The target is the bacterial large ribosomal subunit protein uL23: MHVFQVLKRPIITEKSTLLQEQNKYVFEILPRANKTQVREAVERAFDVNVTNVNIVMNAGENRRLRNGRWLRTSATKKAIVTVASGQTIQLFEGA

The starting binder is a nanobody, numbered sequentially along its chain: QVQLQESGGGLVQPGGSLRLSCAASGTISNYYILGWYRQAPGKERELVASISRYGNAEYAESVEGRFTISRDNVKNTLYLQMNSLKPEDTAMYYCRDYFSDSWGQGTQVTVSS

Folding the sequences together gives this model.
Amino acid sequence: MHVFQVLKRPIITEKSTLLQEQNKYVFEILPRANKTQVREAVERAFDVNVTNVNIVMNAGENRRLRNGRWLRTSATKKAIVTVASGQTIQLFEGA
Amino acid sequence: QVQLQESGGGLVQPGGSLRLSCAASGTISNYYILGWYRQAPGKERELVASISRYGNAEYAESVEGRFTISRDNVKNTLYLQMNSLKPEDTAMYYCRDYFSDSWGQGTQVTVSS
């Protein structure tokens, strides 16, 4: 498994943006990813030191579409990654 | 939107070299991880190489030592230098921005005598 494949995408929300003030960054990760794999991927992708990784699972949900059909959303696995003091990850300017 | 445009493919003899380029444009991504994938006829698309914005690169075992991935962060351009090409390297080569999950349209590489 290639190191970077563990990270699916950064999660950018109002809540996750507030966490960045505490040097915490949220990523969607592969279902089988573990803390060690996430640490290595983040450190190599962003050239930072990771001090902590918390794994979070969100269950899928059923959504009603505008056309009246039902859609089952997938469960997601997320990691909240804490970066060493004095380092930052600039995920997006304007993203 | 991220837009990716590959170029540099072509027909080359075994043992030859090609250099692929991928121009990335768009306003939503910092292009932290870029990669090259390839798909040969009748096969699944496979990762060839990837590189972080800071130069940390990973390679598929089948191409290590022969291919070199690089990038220009000022131009947001991704490169793949392919040396010692073999017929089994024949494929459509695609550029990808990992975090936006964006793909180019591909450039064909054909290695044939």

All structures and binding effects here are predictions, not measurements, and they may be mistaken.

The first variant, Asn30Met/Ile33Asp, ranked worse than the starting design and could not be placed reliably on the target. In the binder's CDR1, Asn30 had hydrogen-bonded to the backbone of target Gln90, while Ile33 rested against target Phe4 and Ala45. Methionine lacks the amide for that bond, and aspartate brings charge to a greasy surface, so either could have been responsible.

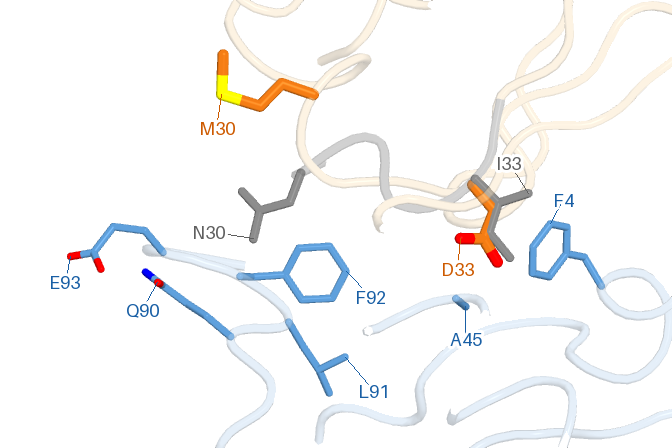
Ile33Asp and Asn30Met overlaid on the earlier pose near target Phe4, Ala45 and Gln90, with old side chains gray, new ones orange and target residues blue. Here and below, any dashes link polar atoms that lie close in one sampled model; the discussion ignores those that don't recur across predictions.

Tyr32Trp/Glu58Asp/Tyr98Phe was predicted to improve binding and became the baseline. In CDR1, the larger ring of Trp32 kept tyrosine's contacts with target Phe46 and Gln90 and added a hydrogen bond to the Leu91 backbone. In CDR2, the shorter Asp58 gave up a salt bridge to target Arg44 and contact with Phe4, but bonded to the Val3 backbone. Phe98, in CDR3, lay against target Phe4 as tyrosine had. The binder's Asn30 also reached target Phe92 and Glu93. No single change could be given the credit.

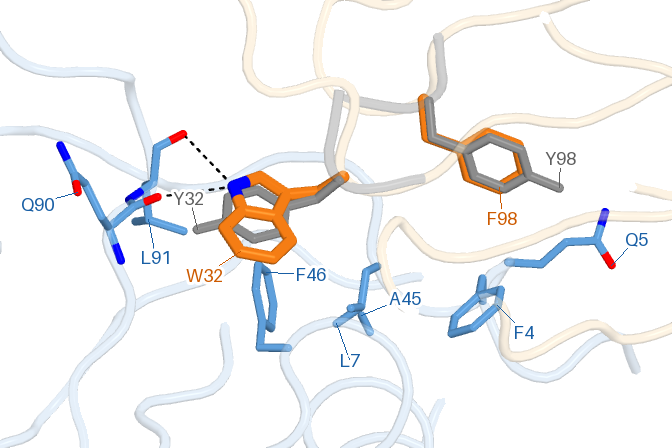
Tyr32Trp and Tyr98Phe among target residues including Phe4, Phe46, Gln90 and Leu91.

With Asn30Ser/Asp58Asn, the modelled interaction got weaker. Serine preserved hydrogen bonds to the target backbone at Leu91 and Glu93, but lost the one to Gln90 and the close fit against Phe92 and Glu93, perhaps for lack of reach. The uncharged Asn58 no longer bonded to target Val3 and only grazed its surroundings. The binder's Trp32 and Ala57 lost hydrogen bonds too.

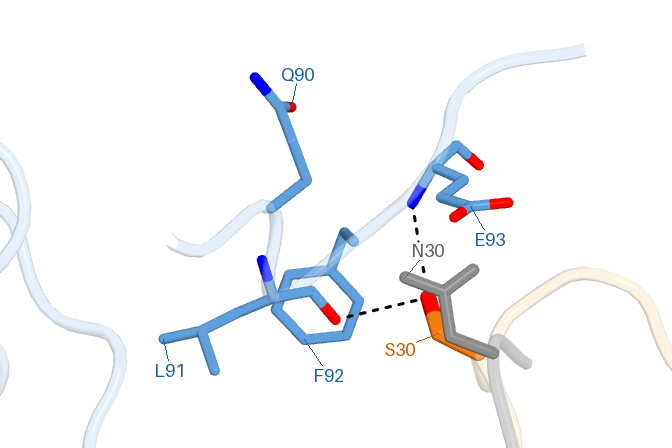
Asn30Ser beside the target stretch from Gln90 to Glu93.

Ile28Gly/Ser52Asp ranked far worse, with no dependable binding pose. The binder's Ile28, in CDR1, had only brushed target Glu93. Ser52, in CDR2, had been much more involved, sitting against target Phe4 and Ala45 and bonding to the Arg44 backbone. A larger, charged group probably suited that snug spot poorly, although glycine may also have loosened CDR1.

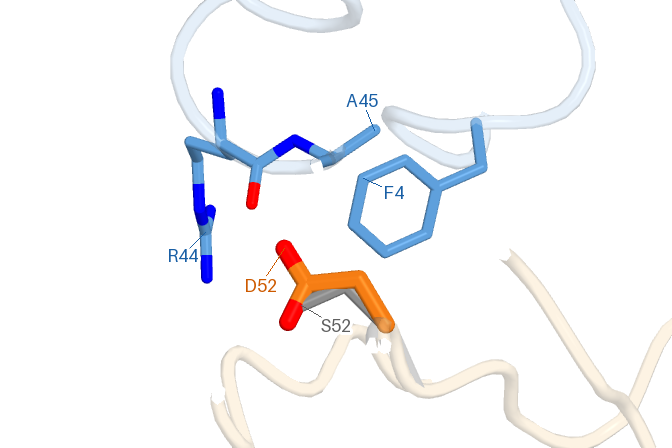
Ser52Asp superimposed on the earlier pose, with target Phe4, Arg44 and Ala45.

Ile28Leu/Asp58Arg was predicted to be very harmful, and the resulting complex was too uncertain to interpret. The leucine was a conservative swap at the edge of the interface. Arginine, however, replaced the binder's hydrogen-bond partner for target Val3 with a long, positive side chain near target Arg44. Crowding or charge repulsion there seemed the likelier cause.

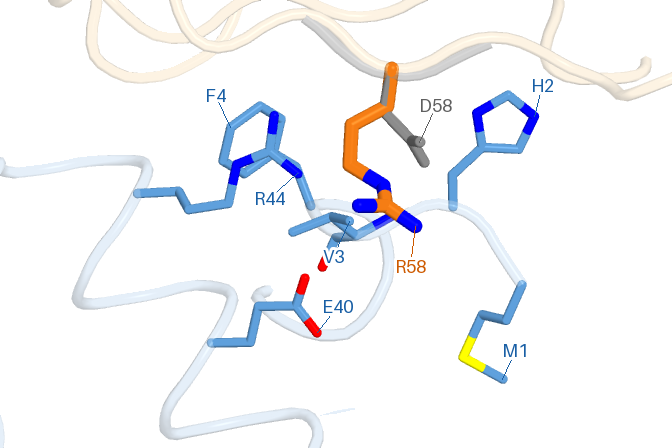
Asp58Arg overlaid on the earlier pose near target His2, Val3, Phe4 and Arg44.

The variant Asn30Ile/Phe99Trp was predicted to impair binding. Isoleucine touched target Glu93 but, with no polar group on its side chain, kept none of Asn30's bonds to the target backbone. In CDR3, Phe99 had nestled among target Leu7, Arg9, Pro10, Phe27 and Phe46. The bulkier tryptophan contacted only Pro10 and Leu91, suggesting a poorer fit. A new hydrogen bond from the binder's Asp58 to target His2 evidently did not compensate.

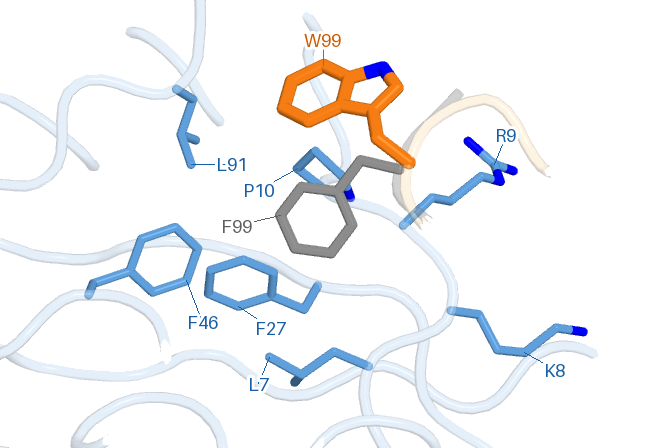
Phe99Trp with target Leu7, Arg9, Pro10, Phe27, Phe46 and Leu91.

For Ile33Leu/Ser52Asp/Phe98Asn, the ranking was much worse and no trustworthy pose emerged. All three original binder residues had touched target Phe4, with Ile33 and Ser52 also meeting Ala45. The variant altered the branching of one side chain, charged another and replaced an aromatic ring with a small amide. Together, these plausibly spoiled the surface that cradled Phe4.

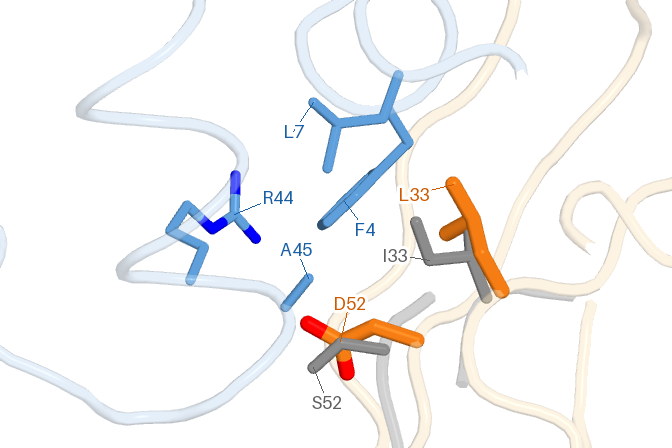
Ser52Asp and Ile33Leu near target Phe4, Leu7, Arg44 and Ala45.

Ser52Trp/Asn56Met made the modelled interaction far weaker, leaving the nanobody's placement uncertain. Both CDR2 residues had hydrogen-bonded to the backbone of target Arg44, at the end of a helix. Tryptophan probably needed much more room than serine had occupied beside target Phe4 and Ala45, and methionine was a poor substitute for a hydrogen-bonding amide.

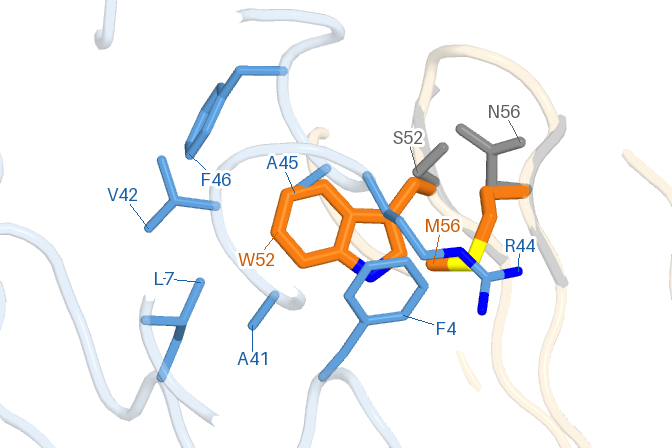
Ser52Trp and Asn56Met superimposed on the earlier pose near target Phe4, Arg44, Ala45 and Phe46.

Asp58Ile/Phe99Met ranked well below the baseline and yielded no convincing complex. Isoleucine could not reproduce aspartate's side-chain bond to the target's Val3 backbone. Methionine kept binder position 99 hydrophobic, but a flexible chain may have filled the space between target Leu7, Pro10 and Phe46 less well than a flat ring.

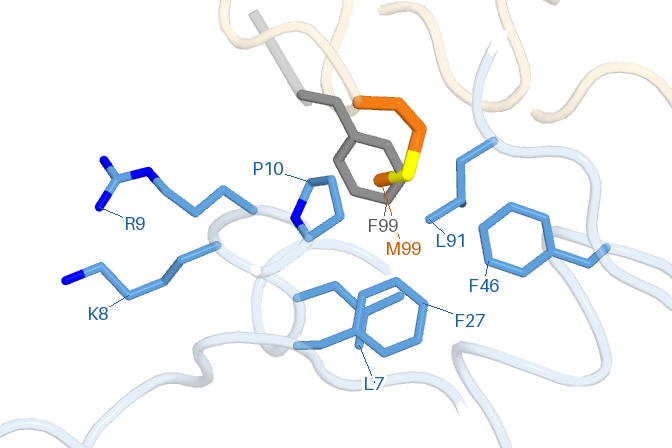
Phe99Met among target residues including Leu7, Pro10, Phe27 and Phe46.

Ser50Pro/Tyr54Gly was predicted to improve binding greatly, and both CDR2 changes were carried into the new baseline. Ser50 had hardly met target His2 and Phe4, whereas proline's nonpolar ring settled against both. Gly54 surrendered tyrosine's packing with target Phe46 and Asp47, leaving just a glancing contact with Asp47.

Nearby, the binder's Asn56 gained a hydrogen bond to target Arg44, and Asp58 formed a salt bridge with Arg44 and a hydrogen bond to His2. Binder residues Trp32, Leu47 and Ser52 each lost a hydrogen bond. Proline's rigidity and glycine's backbone freedom may have let the loop seat differently, but their effects were not separated.

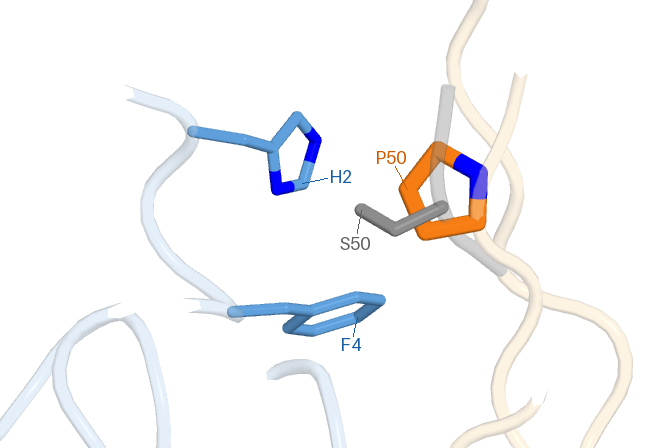
Ser50Pro next to target His2 and Phe4.

Ser29Tyr/Phe99Trp ranked far worse, even though both new side chains found partners. In CDR1, Tyr29 leaned on target Phe92, where serine had only skimmed Glu93. Trp99 left target Leu7 but kept Pro10 and Phe46 and added Arg9, Phe27 and Leu91. Meanwhile, the binder's Asn30 lost its bond to the Phe92 backbone, and Trp32 traded packing against Gln90 for Ala45. The extra bulk may have disturbed CDR1's grip, though the contacts did not fully explain so large a drop.

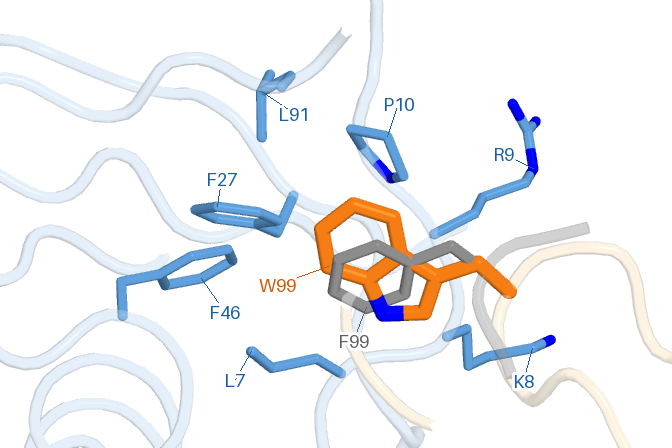
Phe99Trp with target Leu7, Arg9, Pro10, Phe27, Phe46 and Leu91.

The modelled interaction became much weaker with Asn56Leu/Asp58Gln, for which no reliable pose was found. In the baseline, the binder's Asn56 hydrogen-bonded to target Arg44, while Asp58 paired with that arginine's charge and bonded to His2. Leucine removed the amide and glutamine removed the negative charge, which likely undid this polar network.

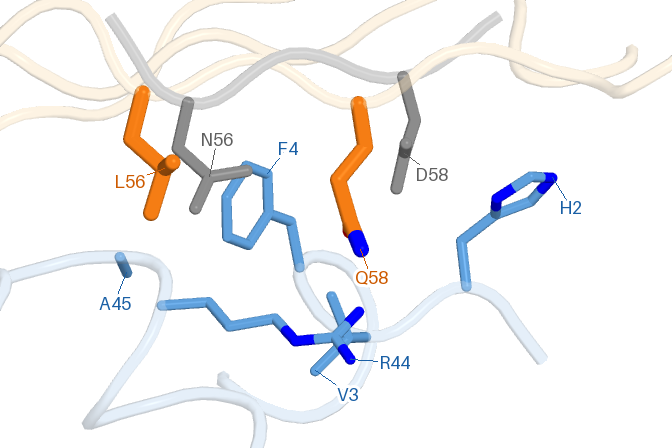
Asp58Gln and Asn56Leu near target His2, Val3, Phe4 and Arg44.

Ile28Lys/Ala57Thr was predicted to be helpful and became the baseline. Like the residues they replaced, Lys28 only brushed target Phe92 and Glu93, and Thr57, in CDR2, only brushed target Arg44. The contacts therefore did not explain the gain. Lysine may have suited an exposed position near the acidic Glu93, but no salt bridge appeared.

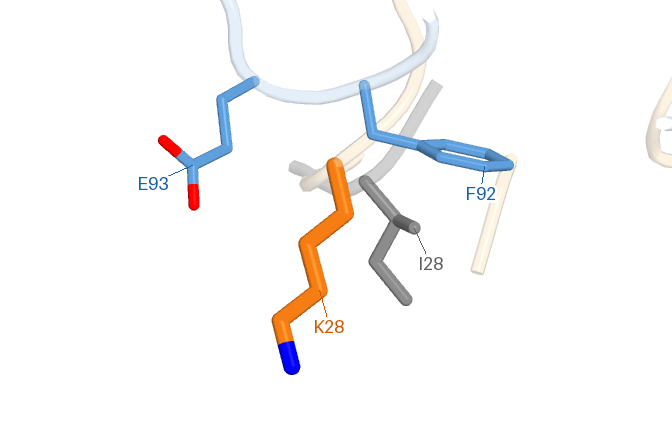
Ile28Lys beside target Phe92 and Glu93.

Lys28Ile/Pro50Ser, which restored two starting residues, ranked much worse. Ile28 made no lasting contact with the target, and Ser50 touched target Phe4 but no longer His2. The binder's Asp58 lost its bond to His2, while Asn56 left Phe4 and exchanged its Arg44 hydrogen bond for bonds to the Arg44 backbone and Asp47. Since Ile28 had been tolerated in earlier baselines, the loss of proline was the more probable cause.

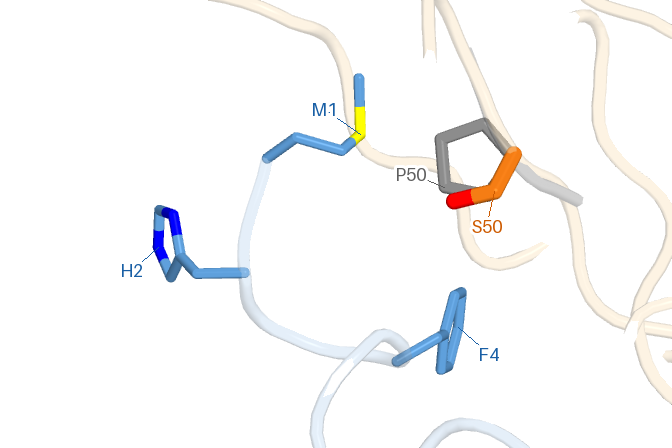
Pro50Ser with target Met1, His2 and Phe4.

Ser52Asn/Phe98Ile was predicted to impair binding severely, and its position on the target remained unresolved. Both original binder residues had lain against target Phe4. Asparagine was uncharged but still larger than serine, consistent with limited room at position 52. Isoleucine kept position 98 hydrophobic but lacked the broad aromatic face, so either change might have disrupted the fit.

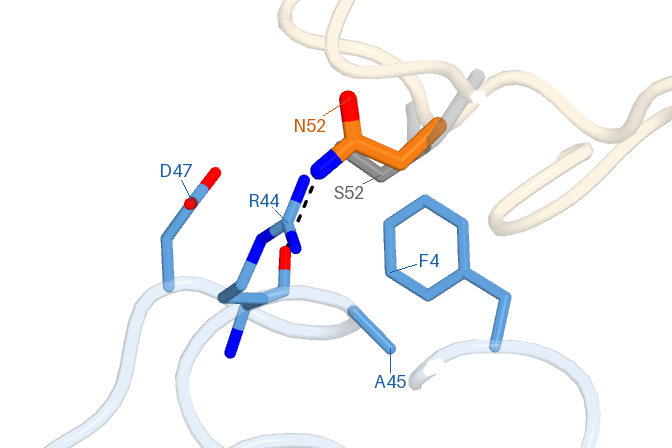
Ser52Asn near target Phe4, Arg44, Ala45 and Asp47.

Ile33Val/Phe98Lys also ranked far below the baseline. Valine retained isoleucine's contacts with target Phe4 and Ala45. Lysine gave up the ring's packing on Phe4 and instead hydrogen-bonded to the target backbone at Phe4 and Leu7. In CDR2, the Asp58 salt bridge to target Arg44 vanished and Asn56 shifted its bond to the Arg44 backbone, while Asn30 in CDR1 stopped packing against Phe92. The new polar bonds apparently could not make up for these losses.

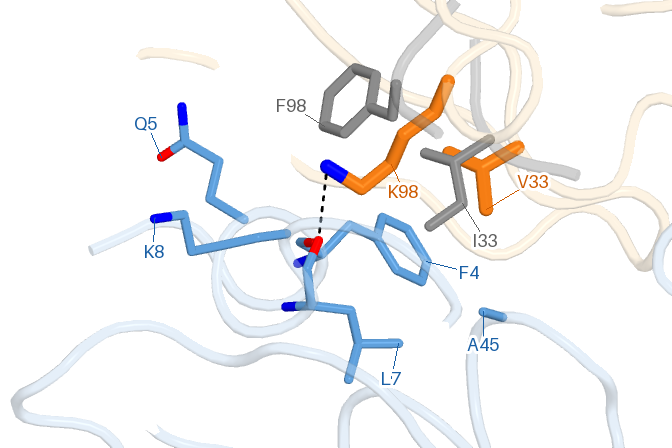
Phe98Lys and Ile33Val with target Phe4, Gln5, Leu7 and Ala45.

Lys28Ile/Asn30Gly/Arg53Tyr weakened the modelled interaction sharply. Binder positions 28 and 53 stayed peripheral, with Ile28 grazing target Glu93 and Tyr53, in CDR2, grazing Ala45 as arginine had. Gly30 lost all of asparagine's steady contacts, including bonds to the target backbone at Gln90, Phe92 and Glu93. That was the most obvious explanation, although the binder's Asn56 also came away from target Phe4.

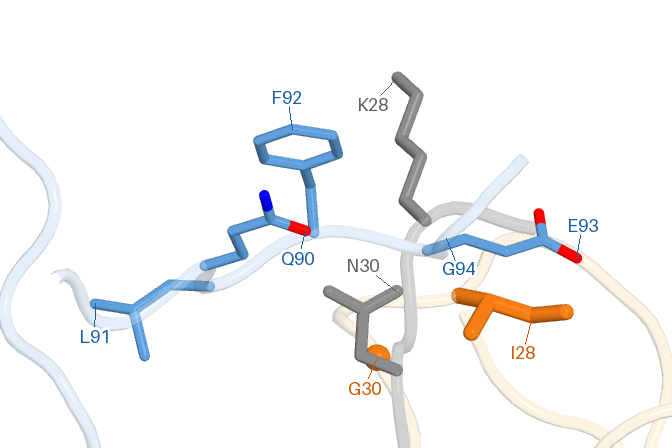
Asn30Gly and Lys28Ile alongside the target stretch from Gln90 to Gly94.

The best design overall carried Ile28Lys/Tyr32Trp/Ser50Pro/Tyr54Gly/Ala57Thr/Glu58Asp/Tyr98Phe. It ranked far better than the start, and its interface was predicted with confidence.

Its sequence was: QVQLQESGGGLVQPGGSLRLSCAASGTKSNYWILGWYRQAPGKERELVAPISRGGNTDYAESVEGRFTISRDNVKNTLYLQMNSLKPEDTAMYYCRDFFSDSWGQGTQVTVSS

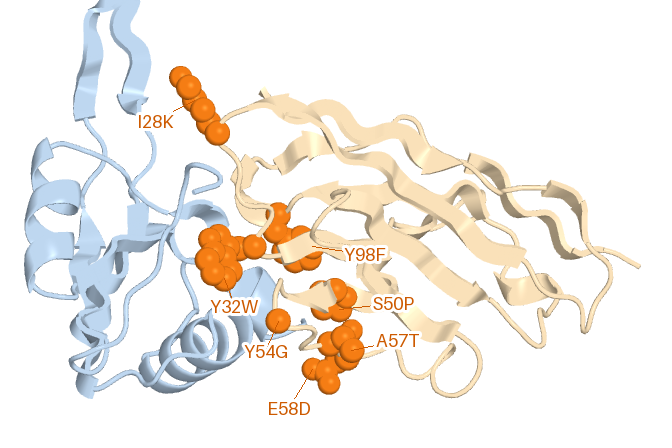
The whole final complex, with the target pale blue, the binder pale orange and side chains that differ from the start shown as orange spheres.

Because changes were always made in groups, the preferences at individual positions remain inferences. Above all, the predictions favored a close, largely nonpolar fit around target Phe4, supplied by the binder's Ile33, Pro50, a small Ser52 and an aromatic ring at 98. Phenylalanine was favored at binder position 99, against target Leu7, Pro10 and Phe46, with Trp32 covering Phe46, Gln90 and Leu91.

On either side, the predictions favored short polar side chains. The binder's Asn30 held the target backbone between Gln90 and Glu93, while Asn56 and an acidic residue at 58 engaged Arg44, with Asp58 also bonding to His2. Framework residues Tyr37 and Leu47 added contacts at target Gln5. Binder Lys28, Gly54 and Thr57 belonged to favored variants despite contributing little direct contact.

The predictions argued against enlarging the binder's Ser52, giving up Pro50, removing the amide at 30 or 56, or making 58 neutral or positive. They also disfavored nonaromatic residues at 98 and tryptophan or methionine at 99, even where a replacement made new contacts of its own.